The target is flagellar assembly factor FliW from Thermosipho africanus.

Target sequence: MKYNTRLGEIEINENEIITFEKGIPGFEHLRKFSVISLKDTLPILWLVSLEDENVSLPIIDPWIVDKNYEIEISNEDIKELEIEDKEKVAVWAILTIPSGHPEETTVNLRAPIVINMEKGKGKQIILDTEKYKIKHKLSEFSFQE

Starting nanobody, numbered sequentially: QWQLVESGGGLVQAGGSLRLSCTASGFTSSIVIAGWYRQTAGNEREWVAFIIGGGLIYYADSVEGRFTISRDNAKNTVYLQMNSLKPEDTAVYYCAAWVQNLTTGSIRFYWGQGTPVTVSS

Backbone model:
Amino acid sequence: MKYNTRLGEIEINENEIITFEKGIPGFEHLRKFSVISLKDTLPILWLVSLEDENVSLPIIDPWIVDKNYEIEISNEDIKELEIEDKEKVAVWAILTIPSGHPEETTVNLRAPIVINMEKGKGKQIILDTEKYKIKHKLSEFSFQE
Amino acid sequence: QWQLVESGGGLVQAGGSLRLSCTASGFTSSIVIAGWYRQTAGNEREWVAFIIGGGLIYYADSVEGRFTISRDNAKNTVYLQMNSLKPEDTAVYYCAAWVQNLTTGSIRFYWGQGTPVTVSS
């Protein structure tokens, strides 16, 4: 199926659709998403809404930002997402790129997007820890050069 | 040592064109978010354009339709094509980018040295 997005027209197979049963905070009315990798945007990927062409969220592998990143998914979330095989779980962190100030880009390490790739189910999970914030500078965990 | 190096600035008549280039050199790297800024004497540096990888492109209202940002990953270079230049575009133009070091994984923000552009009436 073809969808219009801020990234242009994309073609999404039915098995690439991810259902967020409760939406994403701030977009609770949007349930259907897909993760898109565009040529030359790596390491950034896009969590695109299939229901609102104006909603595309930039995401990044949180281990690229912090190589020591730790995630513990609660039993309640495991059950809700129907996770049976941890090897089939994807984890993404949402970037915030301020308009006119891309040098102030932050990454949300406190509330990652967790996707069960087998079942096509996703959720933004708030981690039960104080190690991480909703707004980390993109360079916060970089090594000294 | 990793660095961003601008080139392509100079003197041009109003209505003319210039192409700025910004090349990343040093360690093996990937540009995550790149942009161009400009600064006139006595004023704050202002944003002109940025590109997120090769995906989304944003322009300041004052340059939209006249300037085009692009990148060439093979050359690790970001370009700013400036057309229909006006005297108001006179400034020092700076390249800036969030860059990932592909050896260490570190992501840092770097500024270039700046390249002067003068647009005469």

All structures and binding outcomes here are computed predictions, with no experimental support.

## Round 1

Q: What is predicted to happen to binding if G54Y+W98Q is introduced?

A: Predicted binding decreases, so the starting design remains the parent sequence. CDR2 gains an aromatic ring while CDR3 loses one, but neither design docks reliably, so contacts cannot explain the drop.

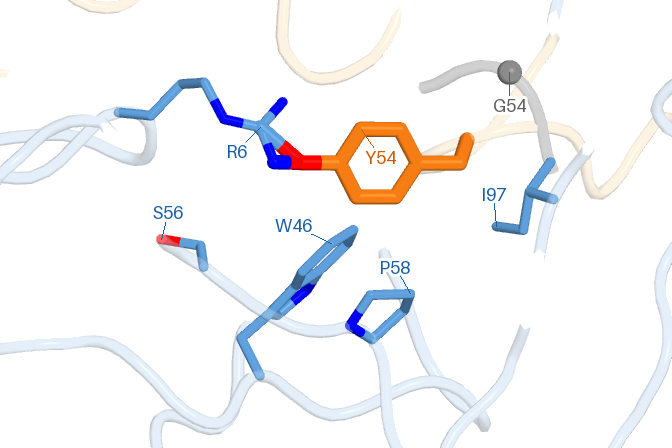
G54Y near target R6, W46 and I97, with the old binder overlaid on the new pose (old side chain gray, new orange, target residues blue). These views use one predicted model apiece and draw its polar contacts as dashes; some don't hold up in repeat predictions, and the text doesn't count them.

## Round 2

Q: Is I107L predicted to outperform the parent sequence in binding FliW?

A: No; predicted performance is on par, and the mutation is dropped. The CDR3 leucine only grazes target I60, L138 and S142, and the isoleucine has no dependable placement for comparison.

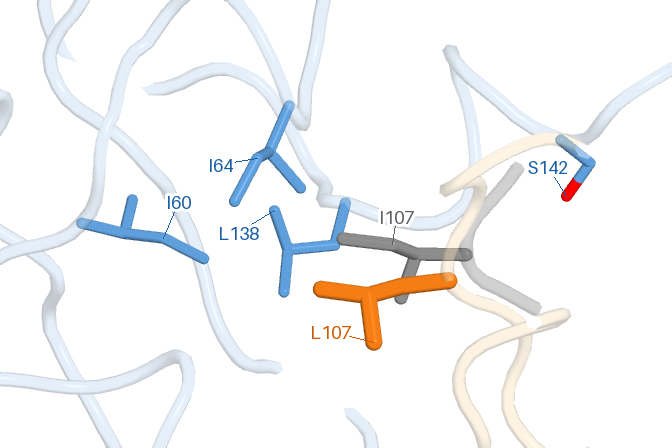
I107L with target I60, I64, L138 and S142.

## Round 3

Q: Is L56Y+W98V+Q100V expected to bind more tightly than the parent sequence?

A: No; predicted binding is weaker, and the parent sequence stays. CDR2 gains a tyrosine and CDR3 two valines, but their placement is too uncertain to suggest a cause.

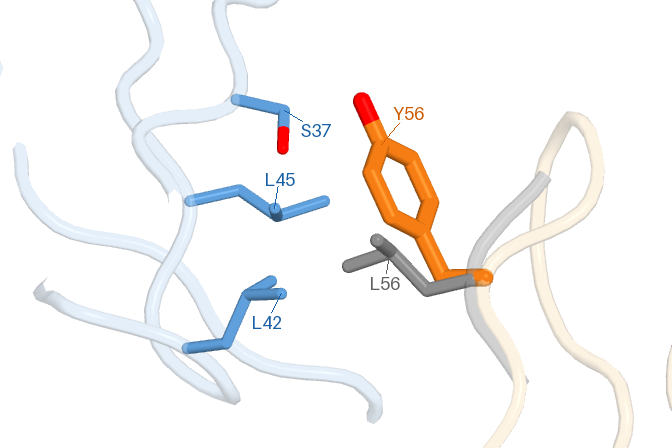
L56Y near target S37, L42 and L45, with the old binder overlaid on the new pose.

## Round 4

Q: Is I33Y+F50M+Q100V neutral for predicted binding?

A: No, it is predicted to be detrimental and is discarded. All three CDRs change without yielding a well-defined complex, so no single mutation can be blamed.

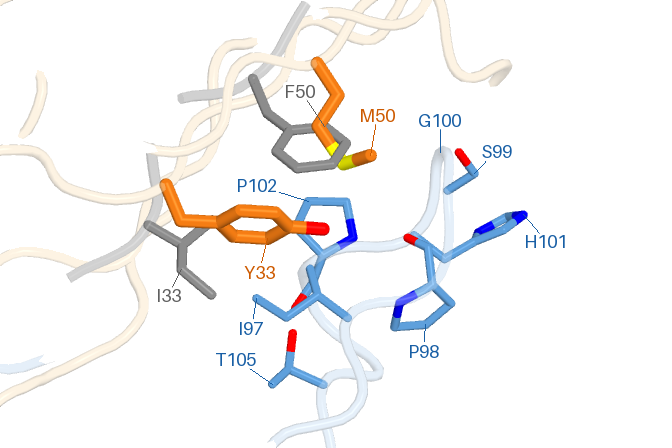
I33Y+F50M with target I97 through P102 and T105.

## Round 5

Q: What happens to modelled binding with I33Q+G55M?

A: Modelled binding decreases, and neither mutation is kept. CDR1 trades a hydrophobic side chain for a polar one and CDR2 loses a flexible glycine, but there are no trustworthy contacts to interpret.

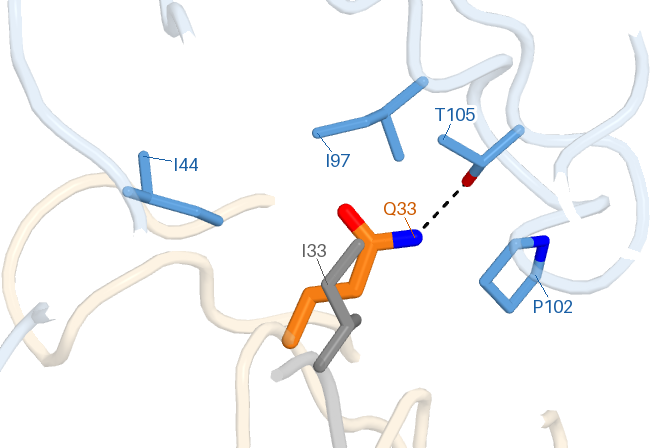
I33Q with target I44, I97, P102 and T105.

## Round 6

Q: Does Y110H outperform the parent sequence in predicted binding?

A: No; the predictions are on par, so Y110 stays. With either ring at this CDR3 position, the binder's placement remains unresolved.

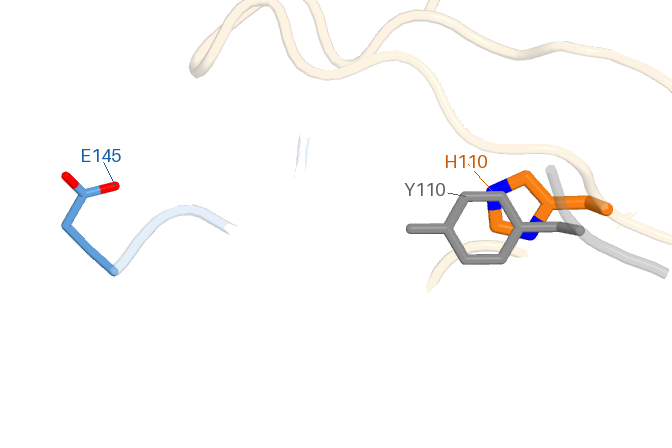
Y110H with target E145.

## Round 7

Q: Is G54S+G55R+Q100F expected to bind more tightly than the parent sequence?

A: Yes, it is predicted to bind far more tightly and becomes the parent sequence. An uncertain placement gives way to a defined interface. In CDR2, S54 makes a backbone hydrogen bond to target D40, while R55 hydrogen-bonds to the backbone of target L7 and lies against L7 and L38. In CDR3, F100 rests on target P43.

Arginine's long chain and hydrogen-bonding tip may provide an anchor that glycine cannot, though this round alone cannot divide the credit.

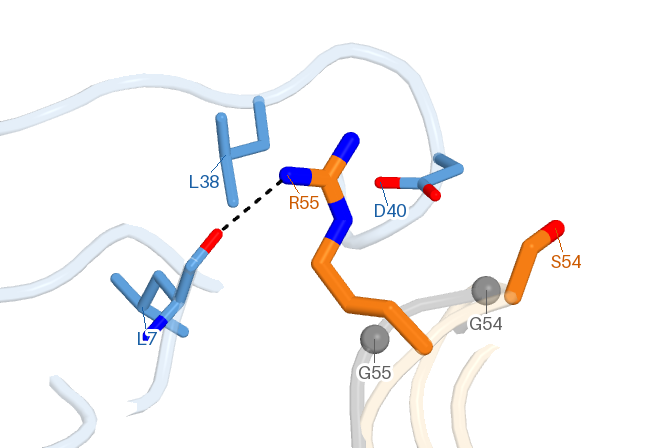
G54S+G55R with target L7, L38 and D40, with the old binder overlaid on the new pose.

## Round 8

Q: Is G105R a neutral change as far as predicted binding goes?

A: No, it is predicted to be beneficial and joins the parent sequence. In CDR3, G105 only brushes target I64, whereas R105 packs against it, plausibly using its hydrocarbon stem to cover that hydrophobic side chain. Binder F50 also gains contact with target I97.

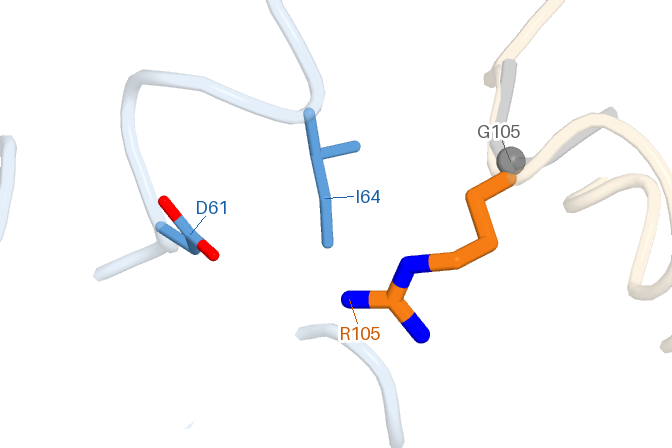
G105R with target D61 and I64.

## Round 9

Q: How does predicted binding respond to R55S+S106R?

A: Predicted binding decreases, and the pair is dropped. In the parent sequence, R55 hydrogen-bonds to the target's L7 backbone, packs against L38 and D40, and forms a salt bridge with D40. The short serine holds no steady contact.

In CDR3, S106 only skims target E145, whereas R106 hydrogen-bonds to the backbones of target S142 and Q144. Other contacts shift too, but losing R55 probably outweighs these gains.

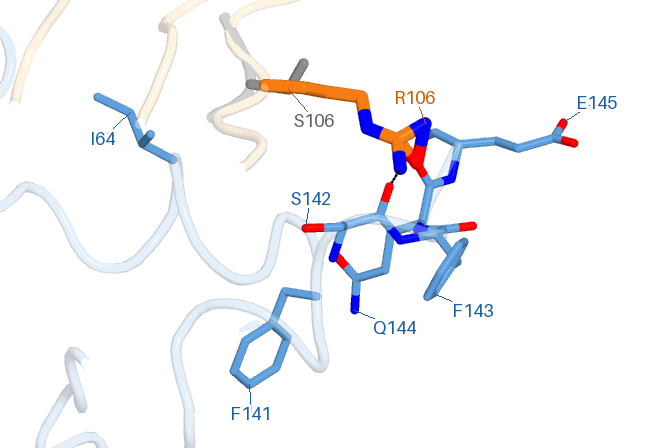
S106R with target I64 and F141 through E145.

## Round 10

Q: Is R55N+F100D predicted to outperform the parent sequence?

A: No; it is predicted to underperform and is set aside. N55 retains none of arginine's contacts with target L7, L38 and D40. D100 still meets target P43 but loses phenylalanine's contact with target I64. Either loss could contribute.

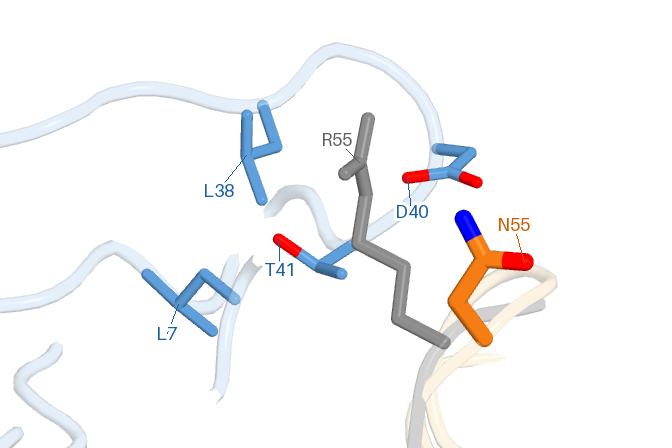
R55N with target L7, L38, D40 and T41.

## Round 11

Q: Is R55N alone expected to tighten binding?

A: No; predicted binding is weaker, so R55 stays. Asparagine just reaches target L7, without the backbone hydrogen bond or the salt bridge to target D40. Among other shifts, binder Y37 loses its packing against target P102 and E103. This single mutation suggests that position 55 benefits from arginine's length and charge.

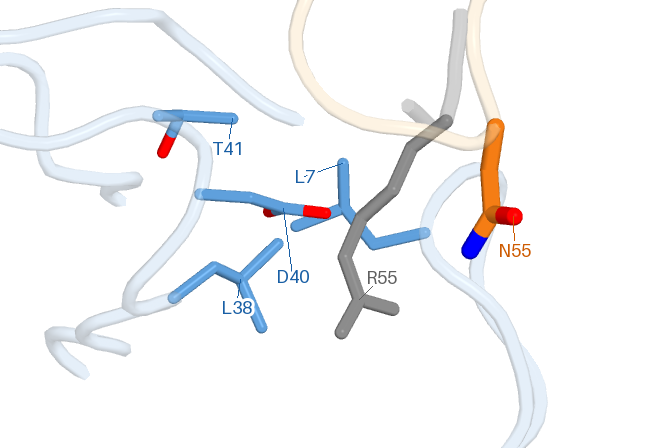
R55N beside target L7, L38, D40 and T41.

## Round 12

Q: Is S54D+W98I+S106R neutral for modelled binding?

A: No, it is predicted to be highly detrimental and is discarded. In CDR3, W98 hydrogen-bonds to the target's P102 backbone and packs against its E103, T105, L138 and S139. Isoleucine keeps only the T105 and L138 contacts.

D54 brings a negative charge near target D40, and R106 brings a positive one near target K67, although it also forms a salt bridge with target E145. Losing tryptophan is a plausible cause, but repulsion may contribute.

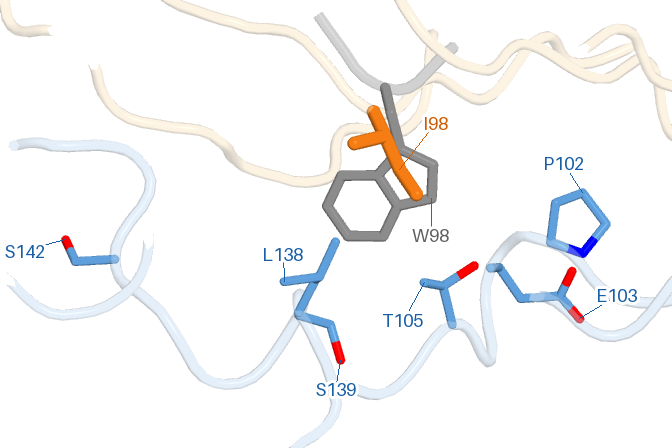
W98I with target P102, E103, T105, L138, S139 and S142.

## Round 13

Q: What happens to predicted binding with S54D alone?

A: Predicted binding stays about the same, and the parent sequence is unchanged. Like serine, aspartate makes the backbone hydrogen bond to target D40, despite their matching charges. This tolerance suggests that the previous round's drop owes more to W98I, S106R or both.

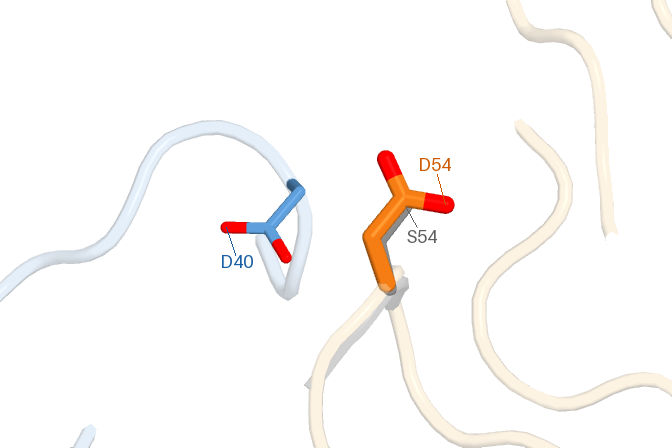
S54D with target D40.

## Round 14

Q: Does S54G+F100Q outperform the parent sequence in predicted binding?

A: Yes, it is predicted to do slightly better and becomes the parent sequence. Both positions return to their starting residues. G54 keeps the backbone hydrogen bond to target D40, and Q100 retains contact with target P43 while giving up I64.

Binder I52, S106 and I107 gain packing against target T41, S142 and I64, respectively, which may explain the small edge. Since S54 and F100 are dispensable here, G55R probably drives the gain in round 7.

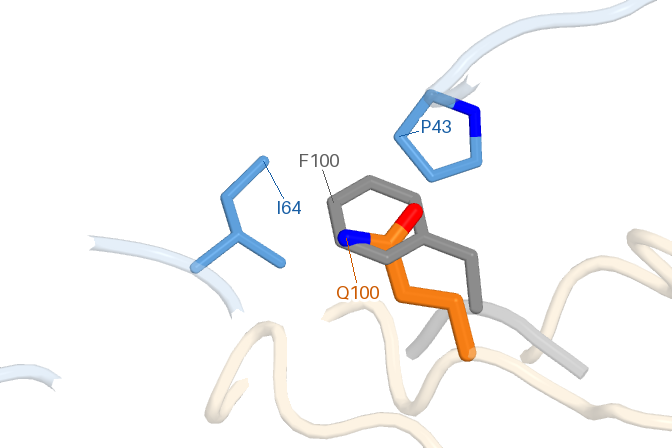
F100Q with target P43 and I64.

## Round 15

Q: Is W98T+S106R expected to bind more tightly than the parent sequence?

A: No; predicted binding is far weaker, and neither mutation is kept. In the parent sequence, W98 bridges the target's P102 loop and its L138 and S139, while S106 rests against target S142. The variant no longer docks reliably. Threonine may be too small for that bridge, though its effect is not separated from that of S106R.

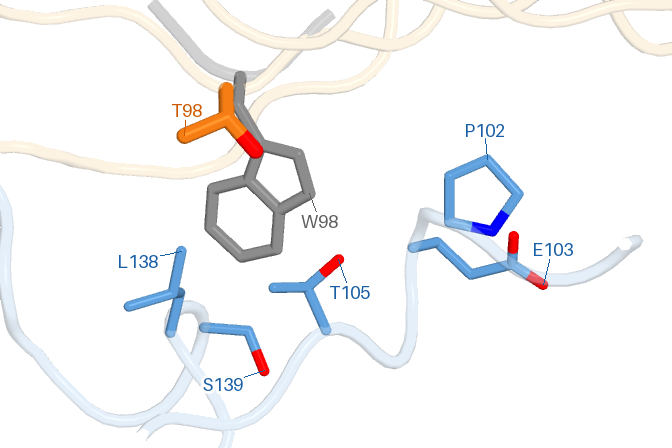
W98T with target P102, E103, T105, L138 and S139.

## Round 16

Q: Is W98H neutral as far as predicted binding goes?

A: No, it is predicted to be highly detrimental, so W98 stays. This mutation alone leaves the binder without a dependable placement. Histidine is aromatic and can donate a hydrogen bond, but its smaller ring probably cannot both reach the target's P102 backbone and cover the surface that tryptophan does.

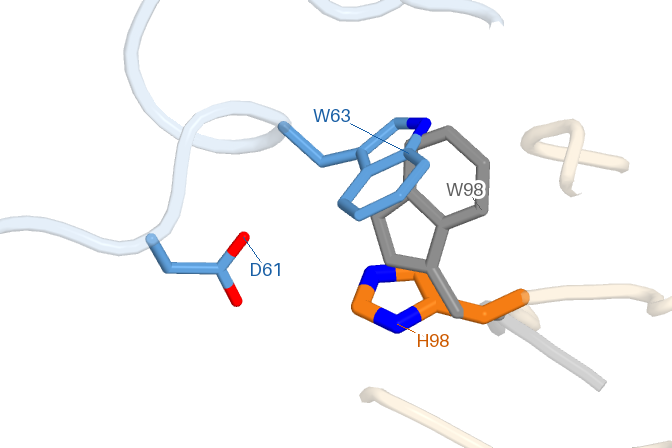
W98H near target D61 and W63, with the old binder overlaid on the new pose.

## What FliW wants from a binder

The best-ranked design is the round 14 variant, which differs from the start by G55R+G105R. It has a confidently modelled interface and is predicted to bind far better.

Final sequence: QWQLVESGGGLVQAGGSLRLSCTASGFTSSIVIAGWYRQTAGNEREWVAFIIGGRLIYYADSVEGRFTISRDNAKNTVYLQMNSLKPEDTAVYYCAAWVQNLTTRSIRFYWGQGTPVTVSS

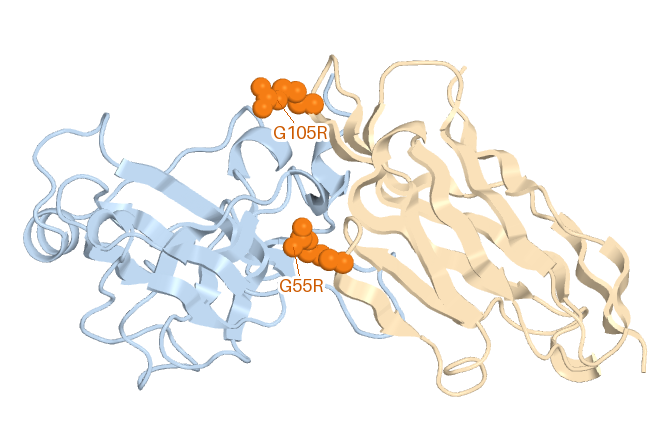
The final complex, with FliW pale blue, the binder pale orange and the G55R+G105R side chains as orange spheres.

The predictions favor a long, positive side chain at binder position 55, where arginine reaches the target's L7 backbone and D40. They also favor tryptophan at 98, spanning target P102, E103, T105, L138 and S139. Every variant that replaces either with something smaller fares worse. Arginine is preferred to glycine at 105, although its packing against target I64 is not evident in the final complex.

Around these positions, binder V32, I33, F50, I52 and L56 cover hydrophobic surface that includes target L7, P43, I44, W46 and I97. Framework Y37 and W47 meet the target's P102 loop, and binder S106 through R108 lie along target S142. The individual importance of these contacts is largely untested.

Position 54 appears tolerant, since glycine, serine and aspartate all keep the backbone hydrogen bond, and glutamine suffices at 100. The predictions argue against shortening R55 or shrinking W98, even when accompanying mutations add contacts elsewhere.